Biochemist: Our target is YiaU, a LysR family transcriptional regulator from Gammaproteobacteria, and the binder is a nanobody.

The target sequence, possibly a single domain, is: MTKLQLKYRELKIISVIAASENISHAATVLGIAQANVSKYLADFESKVGLKVFDRTTRQLMLTPFGTALLPYINDMLDRNEQLNNFIADYKHEKRGRVTIYAPTGIITYLSKHVIDKIKRYR

The starting nanobody is: EVQLVESGGGLVQAGGSLRLFCAASGFPVGAFYMAWLRQAPGKRREWVADIRTTGRTRYADSVKDRFTISRDNAKNTVSLQMNSLKPEDTAIYFCARAYVNFNPDYDNIEDNVAYWGQGTQVTVSS

Predicted complex (target, then binder):
């Protein structure tokens, strides 16, 4: 059995399909052709070896496996967002600085970016 | 079949509190990103709060520290505790199932919400 290597793009596509339960709407949200959404789903299920969705002629519904899988996918996507936010905040903190000097004609400087980030995260 | 039913709205005086409930059926709320949205008269719908599958929460600046979103996976419900209510909080409040990585500052709400409830009216008087 080969080891699974799941990519962020695959996880995002599955998550969007699951949330909409509609291939056409998922395609709109993802900004890709509906035929490509169907292909990505089929490729993912082939790679995993299990059906995530039960495809009737008109409806796309989660299988029991799909329902159990989805929290793991969405947790990973949320963690990726947190990682991106951490990196962005770290870069802004290093560019901004606070200098406070007692009484000798001192200039206090705060970057607008640092101030704005502090407000968003506190 | 996916259904979201909001309840708990009503008339309240400024400074008062209300707790909204969202009963979900057809899917487990713990597997999705769930949100509260609102629409004031004559205004566009706006995002209020969301809760991620990890339990991580986010709030609009206008409600931060006054509202608390929570989830009960056993009852399959999402709740919004609203404290220190202001007349500006008057709106129809909607429970929603959202797509991942929704950014309310940049993303169109209607394109990033898969399902809406019918809404519950909250009216805050002076």
């Amino acid at each position: 059995m080969t080891k699974l290597q799941l990519k962020y793009r695959e996880l995002k596509i599955i998550s969007v399909i699951a949330a909409s339960e509609n291939i056409s709407h998922a395609a709109t949200v993802l900004g890709i052709a509906q035929a490509n959404v169907s292909k990505y789903l089929a490729d993912f299920e082939s790679k995993v070896g299990l059906k995530v969705f039960d495809r009737t002629t008109r409806q796309l519904m989660l299988t029991p496996f799909g329902t159990a899988l989805l929290p793991y996918i969405n947790d990973m996507l949320d963690r990726n967002e947190q990682l991106n936010n951490f990196i962005a905040d770290y870069k802004h903190e290093k560019r901004g600085r606070v200098t406070i000097y007692a009484p000798t004609g001192i200039i206090t400087y705060l970057s607008k970016h640092v101030i704005d980030k502090i407000k968003r995260y506190r | 079949e996916v259904q979201l039913v909001e309840s708990g709205g009503g008339l309240v005086q400024a400074g008062g509190s209300l707790r909204l409930f969202c009963a979900a059926s057809g899917f487990p709320v713990g597997a999705f990103y769930m949100a509260w949205l609102r629409q004031a008269p004559g205004k566009r719908r706006e995002w209020v709060a969301d809760i991620r599958t990890t339990g991580r929460t986010r709030y609009a600046d206008s409600v931060k520290d006054r509202f608390t979103i929570s989830r009960d996976n056993a009852k399959n419900t999402v709740s919004l505790q609203m404290n220190s209510l202001k007349p500006e909080d008057t709106a129809i409040y909607f429970c929603a199932r959202a797509y991942v990585n929704f950014n309310p500052d940049y993303d169109n709400i209607e394109d990033n919400v898969a399902y809406w409830g019918q809404g519950t009216q909250v009216t805050v008087s002076s």

Where is the site?

Structural biologist: It is mostly helical, with nonpolar target residues such as Val16, Ala19 and Leu70, and an acidic stretch including Asp75, Asp78 and Glu81. Numbering is sequential along each chain, without an antibody scheme. Every structure and binding outcome here is computed, not measured.

Biochemist: The binder's Tyr99, in CDR3, lies against the target's Val16, Ala19, Ser20 and Val29. Is binding preserved in the Y99E variant?

Structural biologist: No, predicted binding is greatly reduced, and no reliable bound arrangement emerges. A charged carboxylate is probably a poor replacement for an aromatic ring on this largely nonpolar patch. Tyr99 stays.

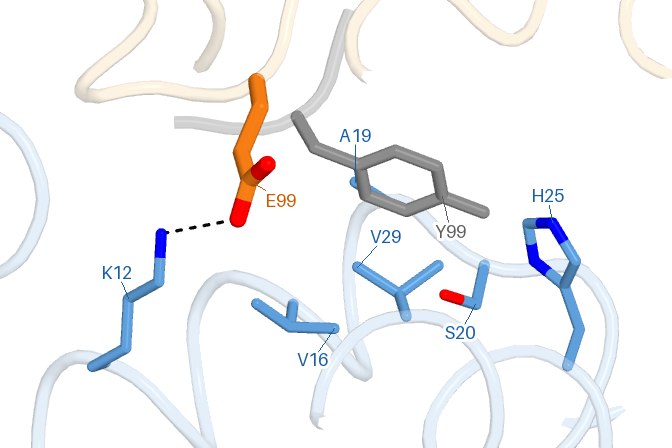
Y99E near target Val16, Ala19, Ser20 and Val29, with the old side chain gray, the new one orange and target residues blue. These views use one predicted model apiece and draw its polar contacts as dashes; some don't hold up in repeat predictions, and the text doesn't count them.

Biochemist: Arg52 in CDR2 rests against target Asp78 and forms a salt bridge with it. Could R52Y boost affinity?

Structural biologist: No, it is predicted to reduce binding sharply. The complex is too uncertain to describe, but tyrosine cannot supply the positive charge that presumably suits this acidic surface. Arg52 stays.

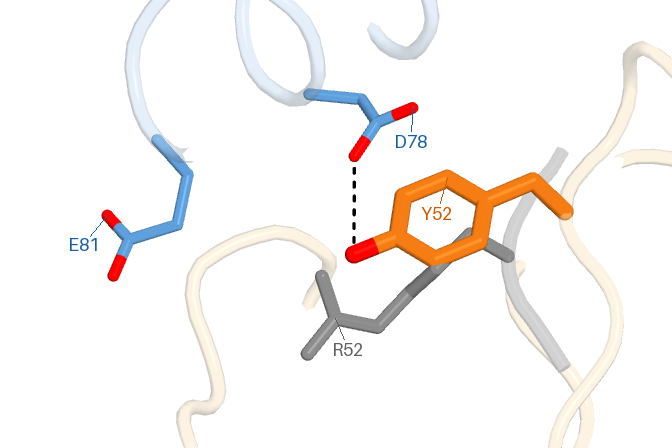
R52Y beside target Asp78 and Glu81.

Biochemist: Ala31 in CDR1 touches target Leu70 and Pro71, with a backbone hydrogen bond to Asn74. Does A31I weaken binding?

Structural biologist: No, it strengthens predicted binding. Isoleucine keeps the same partners and may cover that nonpolar surface more fully. The gain comes although binder Pro28 loses contact with target Thr67, and binder Thr53 and Thr54 lose backbone-mediated hydrogen bonds with target Asp75. This variant becomes the parent sequence, on which we build.

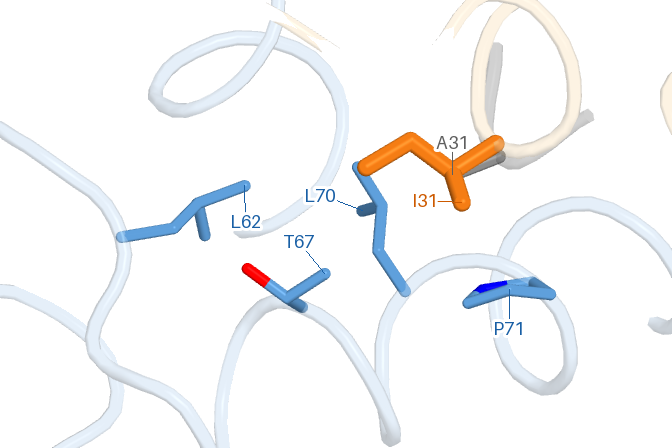
A31I among target Leu62, Thr67, Leu70 and Pro71.

Biochemist: Thr53 in CDR2 contacts target Asn74 and hydrogen-bonds to Asp75. What would you anticipate from T53F?

Structural biologist: A steep decline in predicted binding, with no dependable placement of the nanobody. Phenylalanine lacks the hydroxyl for that hydrogen bond, and its ring may crowd this polar spot. The parent sequence keeps Thr53.

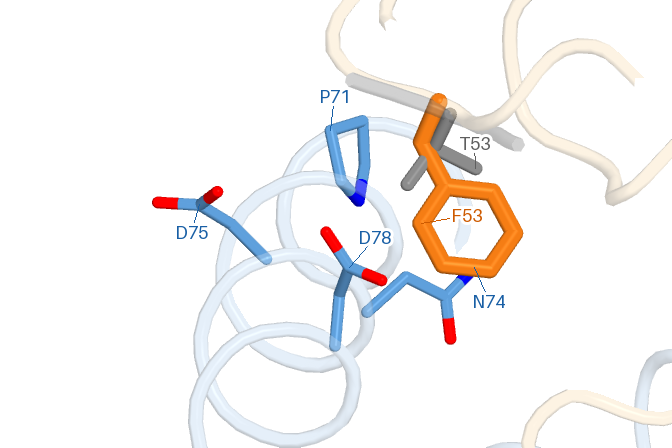
T53F near target Pro71, Asn74, Asp75 and Asp78.

Biochemist: Arg56 in CDR2 forms a salt bridge with target Asp78 and leans on Gln82. Is binding preserved with R56N?

Structural biologist: No, modelled binding is reduced. Asparagine only grazes those residues, probably because it is too short, and it has no charge to pair with the aspartate. Arg56 remains.

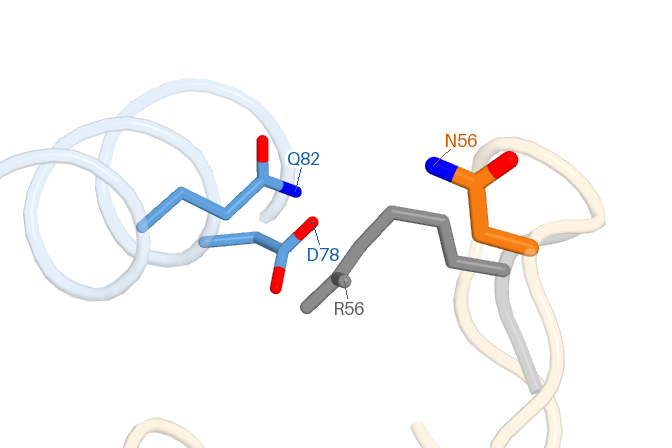
R56N beside target Asp78 and Gln82.

Biochemist: Back in CDR1, Ile31 covers target Leu70 and Pro71 and has the backbone bond to Asn74. Could I31V boost binding?

Structural biologist: No, a large loss is predicted, without a trustworthy bound structure. The contacts don't explain it, and neither does size alone, since the smaller alanine is accommodated here. Ile31 stays.

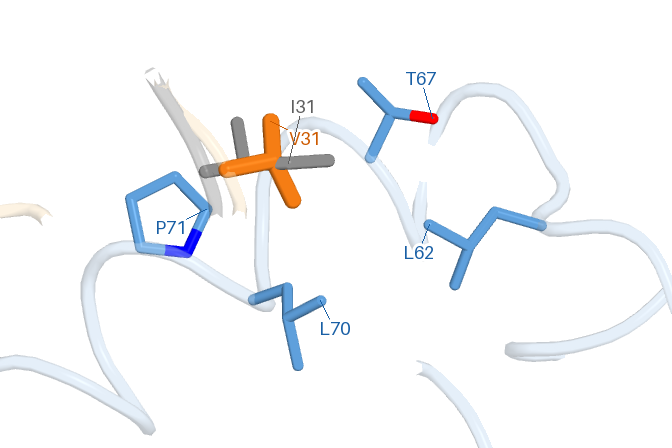
I31V among target Leu62, Thr67, Leu70 and Pro71.

Biochemist: In the parent sequence, Val100 of CDR3 touches target Leu77 and has a backbone hydrogen bond with Lys12. Does V100P weaken binding?

Structural biologist: No, it is predicted to strengthen it. The hydrogen bond goes, but proline nestles against target Lys12, Ser15, Val16 and Leu77, while binder Arg56 gains a salt bridge to target Glu81. The proline ring may fit more snugly and hold the loop in a suitable shape. V100P joins the parent sequence.

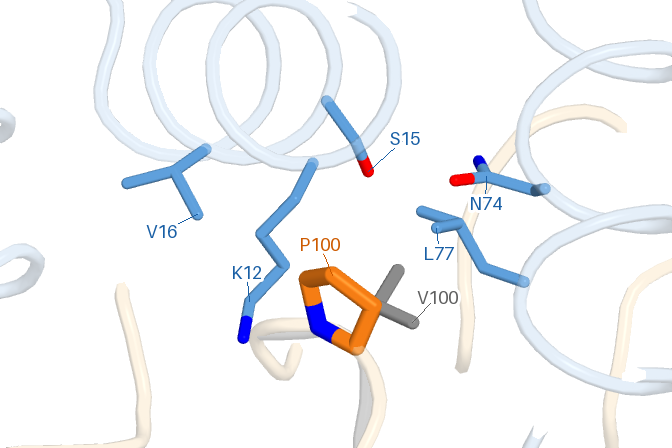
V100P among target Lys12, Ser15, Val16 and Leu77.

Biochemist: Asp105 in CDR3 has no persistent contact with the target. What would you expect from D105N?

Structural biologist: Essentially no change in predicted binding. Asparagine finds no lasting partner either, which suggests the charge here matters little. The substitution is not carried forward.

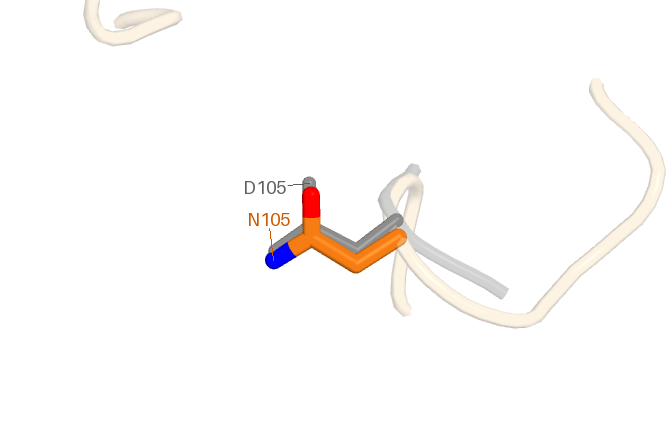
D105N, with no target residue near enough to draw.

Biochemist: Phe32 in CDR1 sits against target Ala18, Ala19 and Leu70. Is binding preserved in the F32T variant?

Structural biologist: No, computed binding falls heavily, and the nanobody's position becomes uncertain. The ring spans nonpolar residues from separate helical segments, and threonine is probably too small and polar to do that. Phe32 stays.

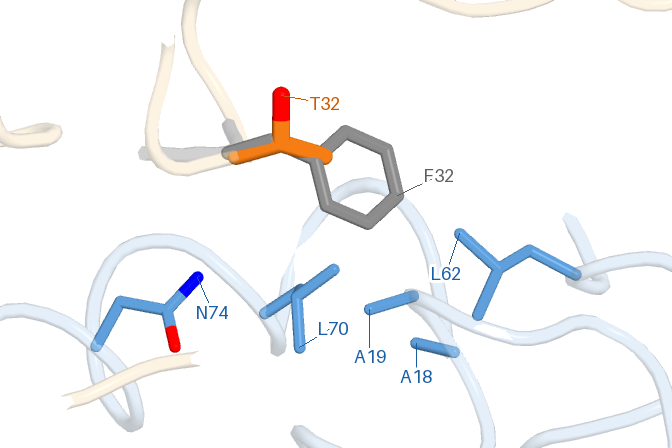
F32T near target Ala18, Ala19, Leu62 and Leu70.

Biochemist: The binder's Arg56 now pairs with target Asp78 and Glu81 while touching Gln82. Could R56S boost affinity?

Structural biologist: No, it is expected to reduce binding. Serine hydrogen-bonds to Gln82, and binder Thr53 and Thr54 gain hydrogen bonds to the target's Asp75 backbone and Asp78, respectively. These neutral interactions apparently cannot make up for the lost salt bridges, so Arg56 is retained.

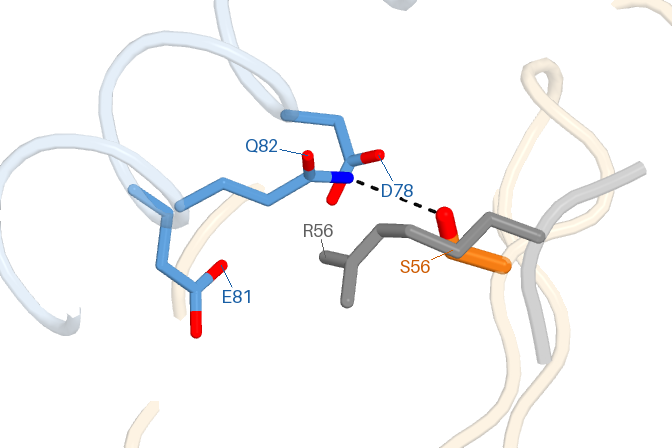
R56S beside target Asp78, Glu81 and Gln82.

Biochemist: Ala98 in CDR3 only brushes target Ala19. Does A98L weaken binding?

Structural biologist: No, modelled binding strengthens. Leucine itself still makes only glancing contact with Ala19, but binder Tyr99 gains a hydrogen bond to target Ser20, and binder Asn101 settles against target Lys12. The benefit may be indirect, through the shape of CDR3. A98L enters the parent sequence.

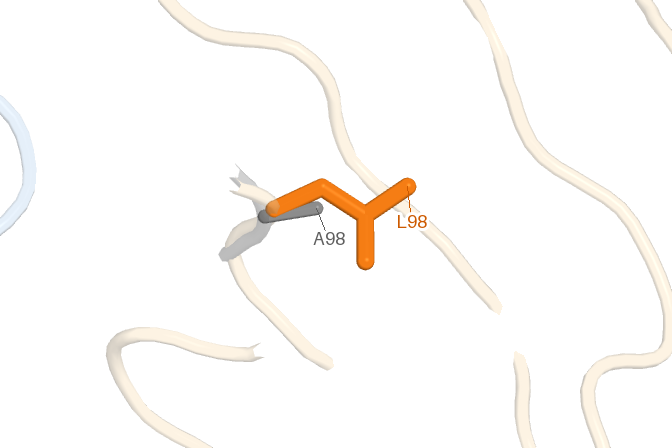
A98L, with no target residue near enough to draw.

Biochemist: Binder Thr53 still touches target Asn74 and hydrogen-bonds to Asp75. What outcome would you anticipate for T53H?

Structural biologist: A decline in predicted binding. Histidine lies against target Pro71, Asn74 and Asp75, bonding to the Asp75 backbone instead of its side chain. Elsewhere, binder Tyr33 rearranges its contacts with target Asp78 and binder Tyr115 reaches target Ser20, but in CDR2, Thr54 loses its packing against Asp75 and Arg56 its salt bridge to Asp78. As with phenylalanine, a ring may be too bulky here. Thr53 stays.

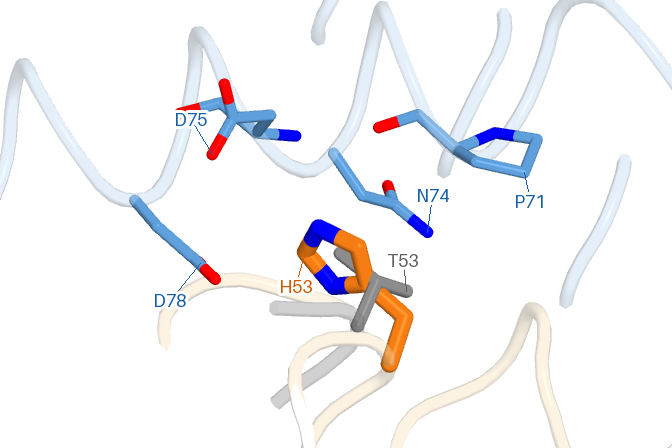
T53H near target Pro71, Asn74, Asp75 and Asp78.

Biochemist: Binder Tyr99 covers target Val16, Ala19, Ser20 and Val29, now with that hydrogen bond to Ser20. Is binding preserved with Y99F?

Structural biologist: Yes, it is essentially preserved in the prediction. Phenylalanine loses the hydrogen bond but covers the same patch and also touches target His25. Taken with the glutamate variant, this suggests that the ring matters more than the hydroxyl. The parent sequence keeps Tyr99.

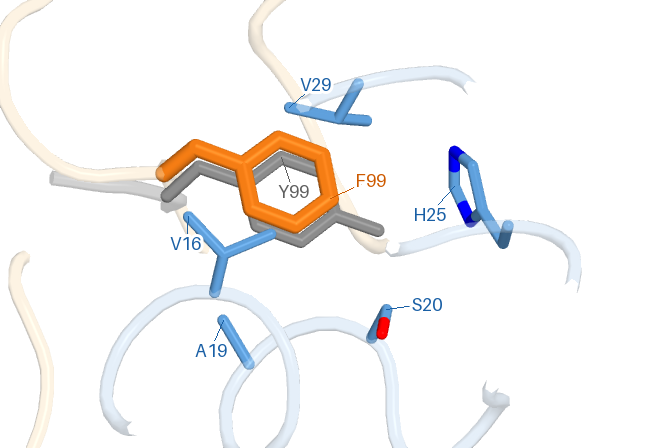
Y99F among target Val16, Ala19, Ser20, His25 and Val29.

Biochemist: Binder Asp105 still lacks a stable partner on the target. Could D105N boost binding now that Leu98 is in the loop?

Structural biologist: No, predicted binding stays level. Asparagine again makes no sustained contact, which probably explains the indifference. Asp105 remains.

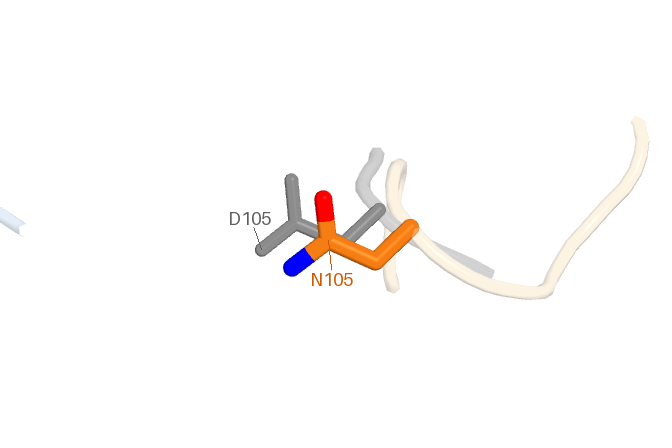
D105N in the Leu98 background, with no target residue close enough to show.

Biochemist: Binder Arg52 rests on target Asp78 and now forms salt bridges with both Asp78 and Glu81. Does R52N weaken binding?

Structural biologist: Yes, the predicted loss is large. Asparagine hydrogen-bonds to Asp78, and binder Asn103 gains a bond to Glu81, but position 52 loses its salt bridges. Binder Thr53 also lets go of target Asn74 and Asp75, and binder Tyr33 loses its bond to the Asp78 backbone. Together with R52Y, this points to a need for arginine's charge and reach. Arg52 stays.

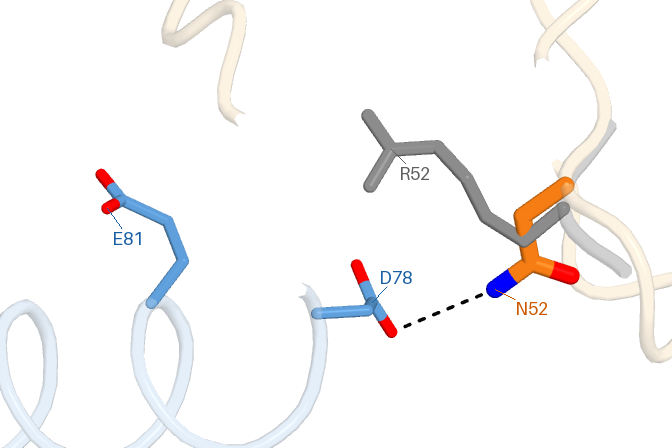
R52N beside target Asp78 and Glu81.

Biochemist: Ile109 in CDR3 makes no consistent contact with the target. What would you expect from I109V?

Structural biologist: Essentially no change in computed binding. Valine doesn't engage the target steadily either, so the interface probably feels little of this small trim. Ile109 is kept.

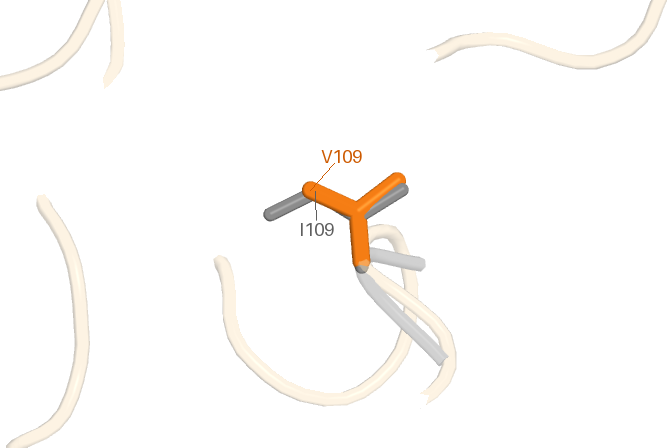
I109V, with no target residue close enough to show.

Biochemist: Which design comes out best overall?

Structural biologist: The one carrying A31I, V100P and A98L. It is predicted to bind far better than the starting nanobody, and its interface is modelled with confidence.

Its sequence is: EVQLVESGGGLVQAGGSLRLFCAASGFPVGIFYMAWLRQAPGKRREWVADIRTTGRTRYADSVKDRFTISRDNAKNTVSLQMNSLKPEDTAIYFCARLYPNFNPDYDNIEDNVAYWGQGTQVTVSS

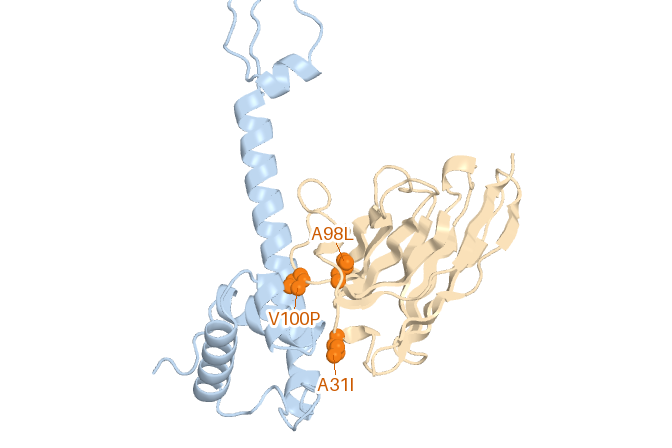
The final complex, with the target pale blue, the binder pale orange and the side chains from A31I, V100P and A98L as orange spheres.

Biochemist: So what does this target want from a binder?

Structural biologist: The predictions favor nonpolar packing from CDR1 and CDR3, with positive charge from CDR2. In CDR1, that means isoleucine at 31 against target Leu70 and Pro71, and phenylalanine at 32 across Ala18, Ala19 and Leu70. In CDR3, they favor tyrosine or phenylalanine at 99 over the target's Val16 and Val29 patch, proline at 100 near Leu77, and leucine at 98, perhaps for loop shape. In CDR2, they favor arginines at 52 and 56 facing target Asp78 and Glu81, and a small, hydrogen-bonding threonine at 53 beside Asp75.

Binder Tyr33, Thr54, Arg58, Arg97 and Asn101 add polar contacts in the final model, though no variant tests them. Conservative substitutions at 105 and 109 make little predicted difference. The predictions argue against neutral replacements for Arg52 or Arg56, bulky rings at 53, valine at 31, and trading the aromatic side chain for a small polar one at 32 or an acidic one at 99.